A protein surface that combines a β-strand with neighboring helices poses two chemical problems: the strand's backbone needs hydrogen-bond partners, and the helices' nonpolar side chains need cover without stranding nearby charges. The target here was a metalloprotease with such a site, and the binder was a nanobody. All structures and outcomes below were computed, and none was verified by experiment.

Target sequence: MGVRVRTAVTPNGWWGAYDHRRRLITLRPGLGPIQLKCTLMHELGHAHYGHTGVTGKQEALANRWAAYRLIDFEDMLEVASVEQSSTGVAAALEVMPDVLETYLQLLTRAQLGALRSAALSRVA

Starting nanobody: DVQLVESGGGLVQPGGSLRLSCAASGRVSSNTTFGWFRQAPGKAREFVVAILIGGAINDAVSLEGRFTISRDNAKNTVYLQINSLRPEDTAVYYCASTTQLDVEPLIREGGWDYWGQGTLVTVSS

Predicted starting complex, target first:
């Protein structure tokens, strides 16, 4: 069974919510495109894990699941070779800055090394 | 540019099932949303169902879950499974795609960038 999505008012003005009993994601109206993409993938993370509550651990798992799917490492390498700031990198990857921050915490030492090498190859 | 080609339409009996295919080619982004619309004779084009990034589904409540969308990313192909067919399901079915990320515009024709030419489904009474 697939996970369904709708746009509607969310509890407490949250950007998104996931109801596992209904297999339903609700997204707040008026989100910008990048906010919406990141929020949708976060809620899909809750669906992946079958979350039924709201805890810090559940949020962290959903954040990590989403970051890994929103950012492709080869794209990260390419962007790192031309962008000097984390804000610039997040914009080029079309993700919220906190998604980029989460993604960087998930990288291996080898991947971090490759990123440092790509950053050093910048013209500037 | 994205090109969309529907297939699988035809004549079916009420209560039957049919699977439509939509082959996508060209510059198909990983952020692409696909959807199905239909247009009965003399009526406006009507939203049926969409599949978003990550596999999330947005479907028309009035169709009561009889229409199931799926996608095969390796083949860039989208499917529409239509079950429990009724005479009122007779229409030309259109595949559509968009890279715009908002969910709310998907129920309207204007929310979509590319369209196929359609495939006719006829449900005889």
């Amino acid at each position: 069974m697939g996970v369904r999505v709708r746009t509607a008012v969310t509890p407490n003005g949250w950007w998104g919510a996931y109801d596992h009993r209904r297999r339903l994601i609700t997204l707040r109206p008026g989100l910008g495109p990048i906010q919406l993409k990141c929020t949708l993938m976060h809620e899909l993370g809750h669906a992946h894990y079958g979350h039924t509550g709201v805890t810090g651990k559940q949020e962290a798992l959903a954040n990590r699941w989403a970051a890994y799917r929103l950012i492709d490492f080869e794209d990260m390498l390419e962007v790192a070779s031309v962008e000097q700031s984390s804000t610039g990198v997040a914009a080029a990857l079309e993700v919220m800055p906190d998604v980029l921050e989460t993604y960087l915490q998930l990288l291996t030492r080898a991947q971090l090394g490759a990123l440092r090498s790509a950053a050093l190859s910048r013209v500037a | 540019d994205v090109q969309l080609v529907e297939s699988g339409g035809g004549l079916v009996q009420p209560g039957g099932s049919l699977r439509l295919s939509c082959a996508a080619s060209g510059r198909v982004s990983s952020n692409t949303t696909f959807g199905w619309f239909r247009q009965a004779p003399g009526k406006a084009r009507e939203f049926v169902v969409a599949i978003l990034i990550g596999g999330a589904i947005n479907d028309a409540v009035s169709l009561e879950g009889r229409f199931t969308i799926s996608r095969d990313n390796a083949k860039n192909t989208v499917y529409l499974q239509i079950n429990s067919l009724r005479p009122e399901d007779t229409a030309v079915y259109y595949c559509a795609s968009t890279t715009q990320l908002d969910v709310e515009p998907l129920i309207r024709e204007g929310g979509w960038d590319y369209w196929g030419q359609g495939t006719l489904v006829t449900v005889s009474s």

Numbering runs sequentially along each chain, not by an antibody scheme, and every mutation is the binder's. At the start, the binder's CDR2 loop paired with the target strand through backbone hydrogen bonds from I57 to target V3 and V5. Binder A56 rested on target V5, L52 on target V5 and L40, and I53 on target helix residues K37, L40 and M41. Binder D59 formed a salt bridge with target R4, while L101, in CDR3, lay against target K37.

I53→Y + G54→D made a far poorer predicted binder. I53 had fitted against the target helix, and G54 had only grazed target L44. The model could not place the variant reliably, so crowding by tyrosine or a charge near leucine were only possible explanations.

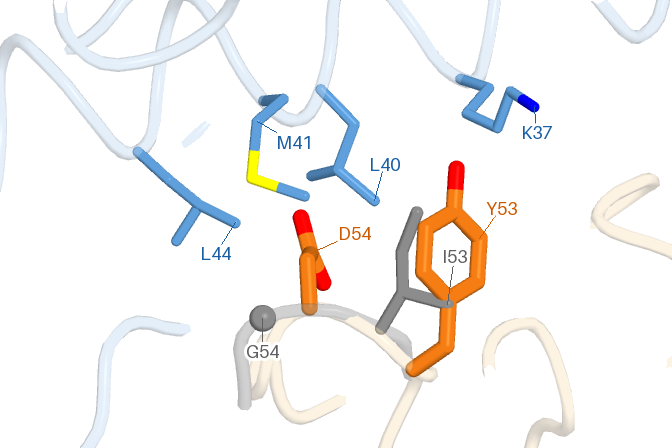
I53→Y + G54→D overlaid on the earlier pose near target K37, L40, M41 and L44, with old side chains gray, new ones orange and target residues blue, as in every close-up. In every panel, a dashed line is a polar contact in that particular model; the text follows the consensus of the predictions, so the two can differ.

With L52→W + V103→Y, predicted affinity was much lower. L52 had spanned target V5 and L40, and V103 in CDR3 had brushed target T7, L27 and L36. No dependable pose emerged; either ring may have needed more room than was available.

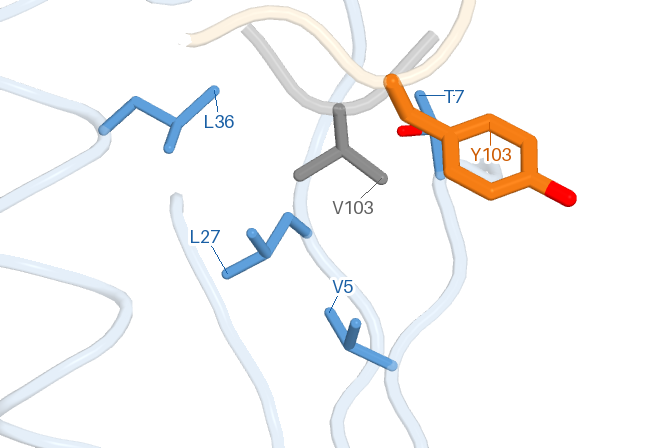
V103→Y overlaid on the earlier pose near target V5, T7, L27 and L36.

G54→D + L101→Y underperformed badly in silico. The pair replaced a flexible glycine with a short acid, and the leucine on target K37 with a broad ring. The binding mode became uncertain, leaving neither mutation clearly responsible.

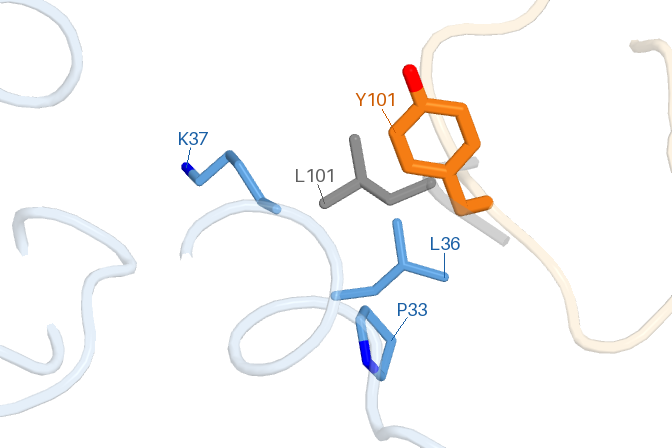
L101→Y overlaid on the earlier pose near target P33, L36 and K37.

L52→N + I53→W + L101→M was computed to be strongly unfavorable, and the starting design stayed ahead. Every mutated residue had made nonpolar contact with the target strand or helix. Without a trustworthy pose, the effects of added polarity, bulk and flexibility could not be separated.

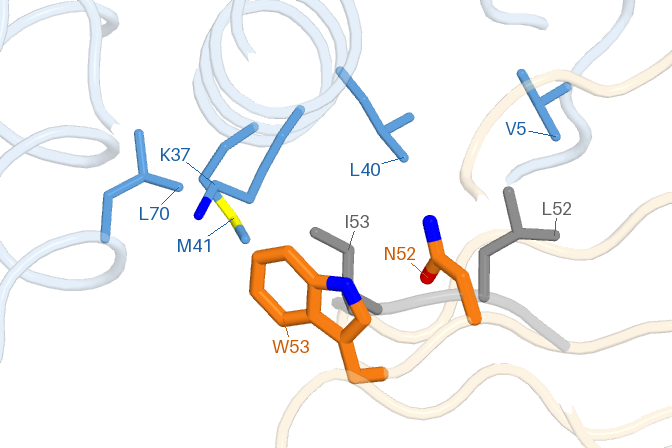
L52→N + I53→W overlaid on the earlier pose near target V5, K37, L40 and M41.

The modelled interaction got stronger with I57→T + N58→H. T57 preserved the backbone pairing with target V3 and V5, and H58 hydrogen-bonded to the backbone of target V5, which N58 had scarcely reached. Binder D102 gained contact with target L36, while D59 lost its salt bridge to target R4. A better-satisfied strand edge plausibly outweighed that loss. This became the best design so far.

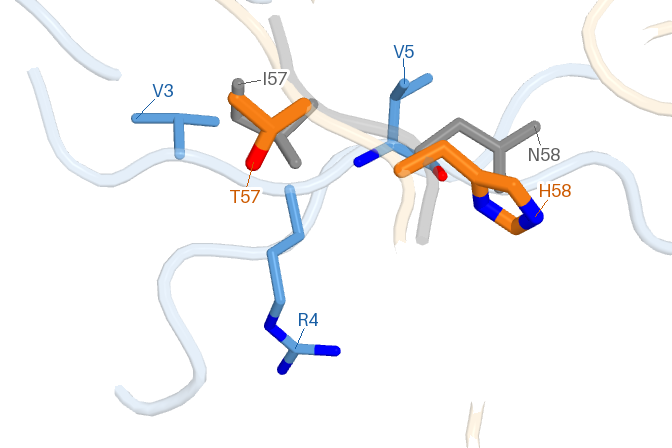
I57→T + N58→H beside target V3, R4 and V5.

Adding N31→M + I53→L + G55→H raised predicted affinity. In CDR1, M31 covered target K37, M41 and L70, where N31 had only skimmed K37. L53 kept target L40 and M41 and traded K37 for L44. H55 lay on target M1 and L44, whereas glycine had just grazed target V3. Binder T57 added a hydrogen bond to the target V3 backbone, and L52 left target V5. Broader nonpolar coverage probably helped, though no mutation could be credited alone. All three were carried forward.

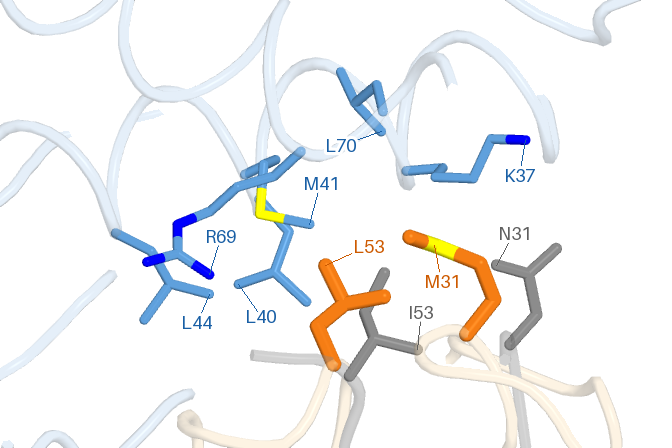
N31→M + I53→L among target K37, L40, M41, L44 and L70.

T57→V + L101→F greatly weakened the modelled interaction. Valine resembles threonine but lacks the hydroxyl that probably bonded to target V3, and phenylalanine enlarged the side chain on target L36 and K37. No reliable complex was available to show which mattered.

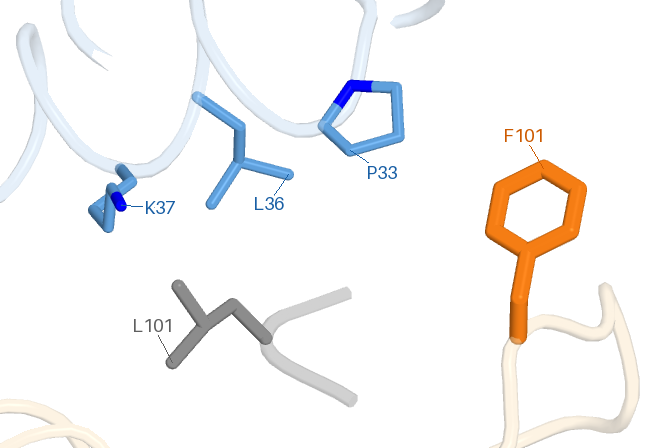
L101→F overlaid on the earlier pose near target P33, L36 and K37.

M31→L + T57→S + L101→W fell far below the best design so far in silico, with no well-defined pose. Serine retained a hydroxyl, so its absence could not be the cause here. Shortening the residue that reached target L70, or putting tryptophan against target L36 and K37, may have contributed.

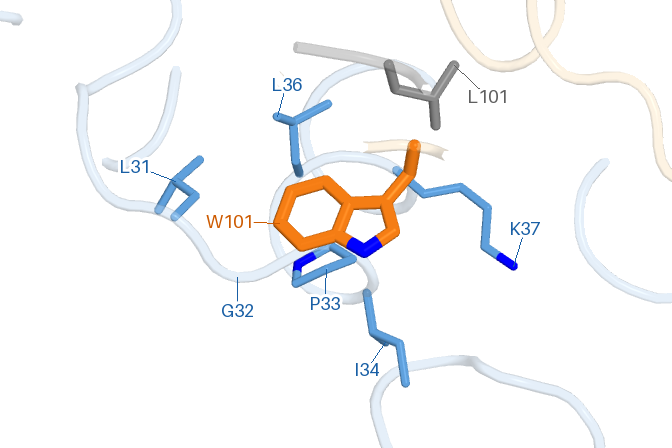
L101→W overlaid on the earlier pose near target P33, I34, L36 and K37.

L52→F + H58→P gave a much poorer predicted binder. L52 had touched target L40, and H58 had bonded to the target V5 backbone. Proline cannot donate a hydrogen bond and tends to disrupt strands, a plausible cause that the uncertain pose could not confirm.

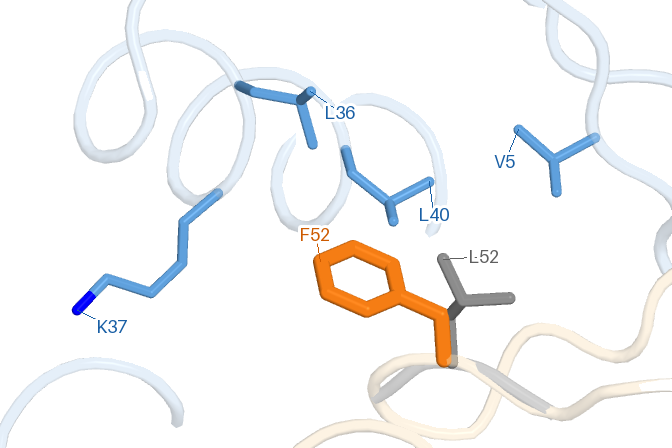
L52→F overlaid on the earlier pose near target V5, L36, K37 and L40.

Predicted affinity dropped steeply with H55→F + T57→Y. H55 had covered target M1 and L44, and T57 had paired with the target strand. Both replacements changed shape and hydrogen-bonding capacity, but the model settled on no arrangement that could explain the drop.

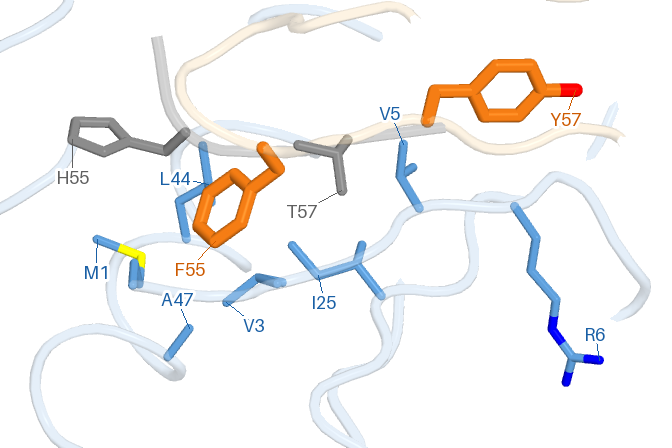
H55→F + T57→Y overlaid on the earlier pose near target M1, V3, V5 and L44.

L52→I + H55→F + T57→I was computed to be highly unfavorable. It branched the residue on target L40 closer to the backbone and removed polar groups beside target L44 and V3. Isoleucine at 57 had supported strand pairing in the starting design, so it seemed unlikely to explain the unresolved pose alone.

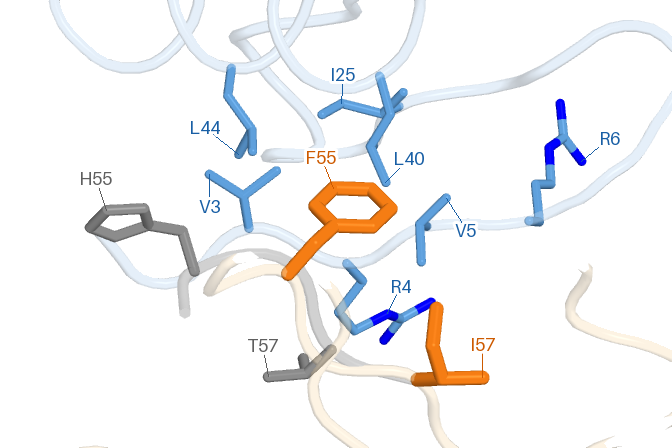
H55→F + T57→I overlaid on the earlier pose near target V3, V5, L40 and L44.

A56→Y + L101→V underperformed by a wide margin in silico. The small A56 had sat on target V5, where tyrosine may not have fitted, and valine shortened the side chain on target L36 and K37. The variant's placement was too doubtful to assign new contacts.

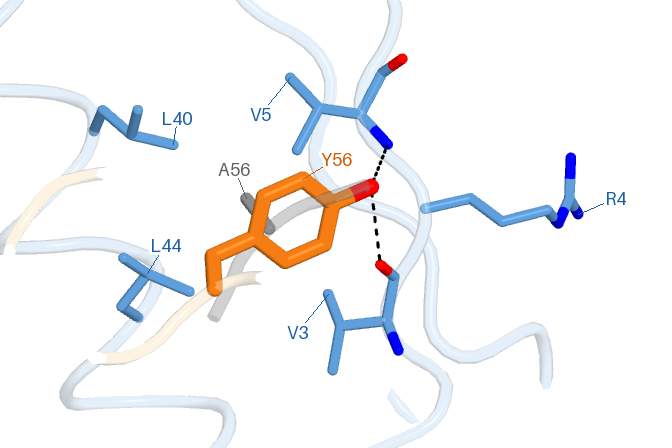
A56→Y near target V3, V5, L40 and L44.

L53→V + G54→E outperformed the best design so far in silico and replaced it. G54 had made no lasting contact, whereas E54 lay along target L44 and W65 and formed a salt bridge with target R69. The shorter V53 kept target L40 and M41 but gave up L44. Binder V103 gained target R6, while binder M31, L52 and H55 lost target L70, L40 and M1, respectively. The charge pairing was the likeliest benefit. Glutamate reaches farther than aspartate, although the earlier D54 designs carried other mutations and offered no clean comparison.

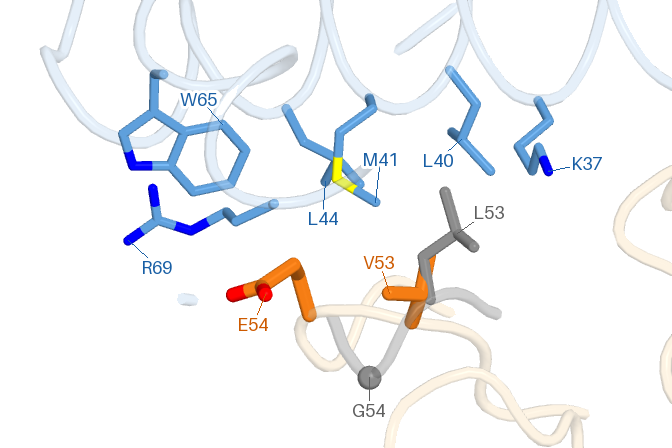
L53→V + G54→E among target L40, M41, L44, W65 and R69.

V53→L + P105→L strengthened the modelled interaction, and both were kept. L53 regained target L44, binder H55 also touched it, and binder M31 and L52 recovered target L70 and L40. M31 lost target K37, and E54 left target L44 and W65 but kept its salt bridge. Leucine at 53 seemed to fill the helix surface better. Neither residue at 105 made steady contact, though an indirect effect on CDR3 remained possible.

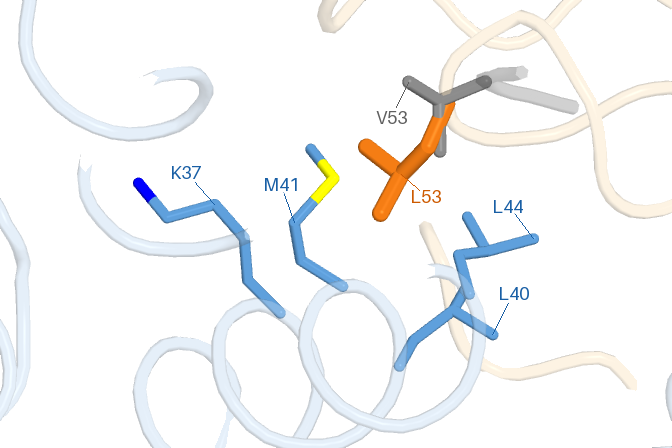
V53→L beside target K37, L40, M41 and L44.

A56→L + L101→I lowered predicted affinity sharply. L56 moved off target V5 to touch V3, I25, L40 and L44, and I101 added target L40 to L36 and K37. Meanwhile, binder M31 lost target L70 and L52 lost target L40. The new packing may have displaced neighbors that already fitted well.

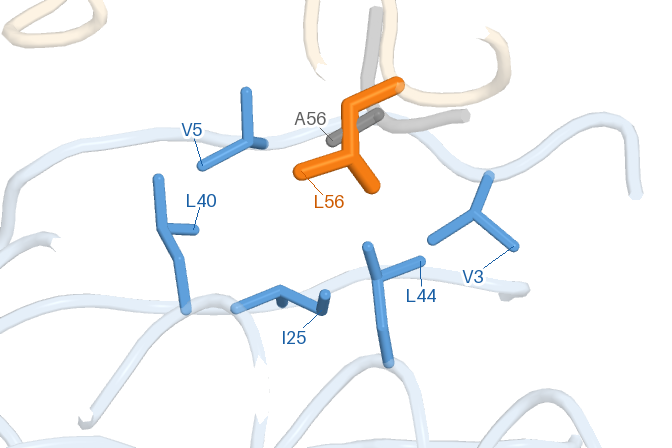
A56→L among target V3, V5, I25, L40 and L44.

T57→L + D102→L made a poorer predicted binder. L57 kept the backbone pairing and added contact with target G2, L102 touched target L36 as aspartate had, and binder E104 gained a hydrogen bond to target T7. These contacts did not explain the decline.

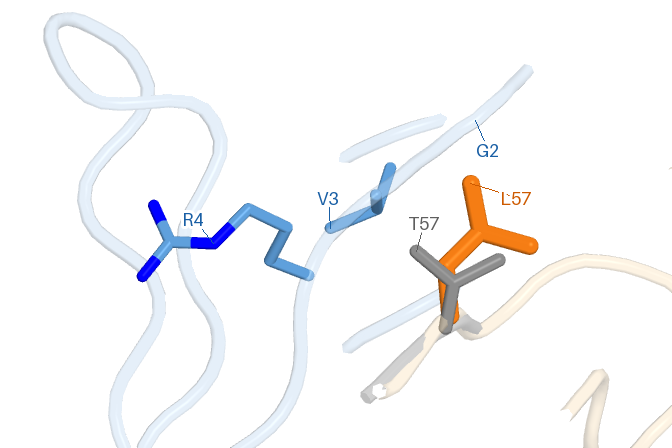
T57→L beside target G2, V3 and R4.

The best design overall carried N31→M + I53→L + G54→E + G55→H + I57→T + N58→H + P105→L. It was a far better predicted binder than the start, with a confidently modelled interface.

Final nanobody: DVQLVESGGGLVQPGGSLRLSCAASGRVSSMTTFGWFRQAPGKAREFVVAILLEHATHDAVSLEGRFTISRDNAKNTVYLQINSLRPEDTAVYYCASTTQLDVELLIREGGWDYWGQGTLVTVSS

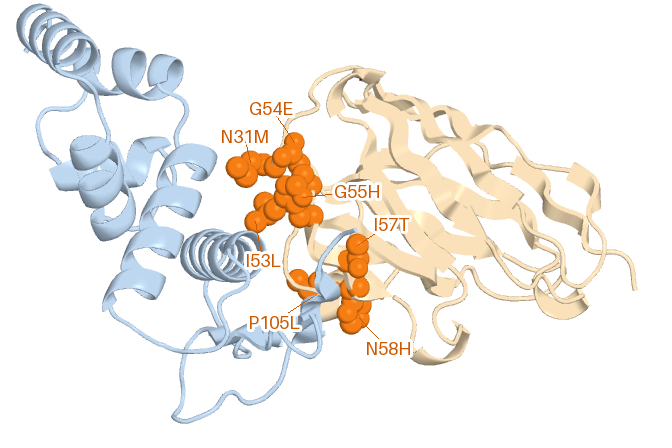
The whole final complex, with the target pale blue, the binder pale orange and side chains that differ from the start as orange spheres.

The predictions favored a CDR2 that paired with the target strand: backbone hydrogen bonds from binder H55 to target V3 and from T57 to target V3 and V5, supported by H58 at the V5 backbone and a small A56 on V5. On the helices, they favored medium-sized nonpolar side chains, with binder L52 and L53 covering target L40, M41 and L44, M31 reaching target M41 and L70, and L101 on target L36 and K37. Target R69 suited a long acid at binder 54 and a hydrogen-bonding histidine at 55. Binder D102, V103 and E104 completed the rim at target L36, R6 and T7.

The predictions disfavored designs with large aromatics at binder 52, 53, 56 or 101, phenylalanine at 55, aspartate at 54 or proline at 58, and every design that replaced L52, A56, T57 or L101. Because mutations always came in combination, these were cautions rather than rules for single residues. Strand pairing, close fit and a well-placed charge appeared to matter more than added hydrophobic bulk.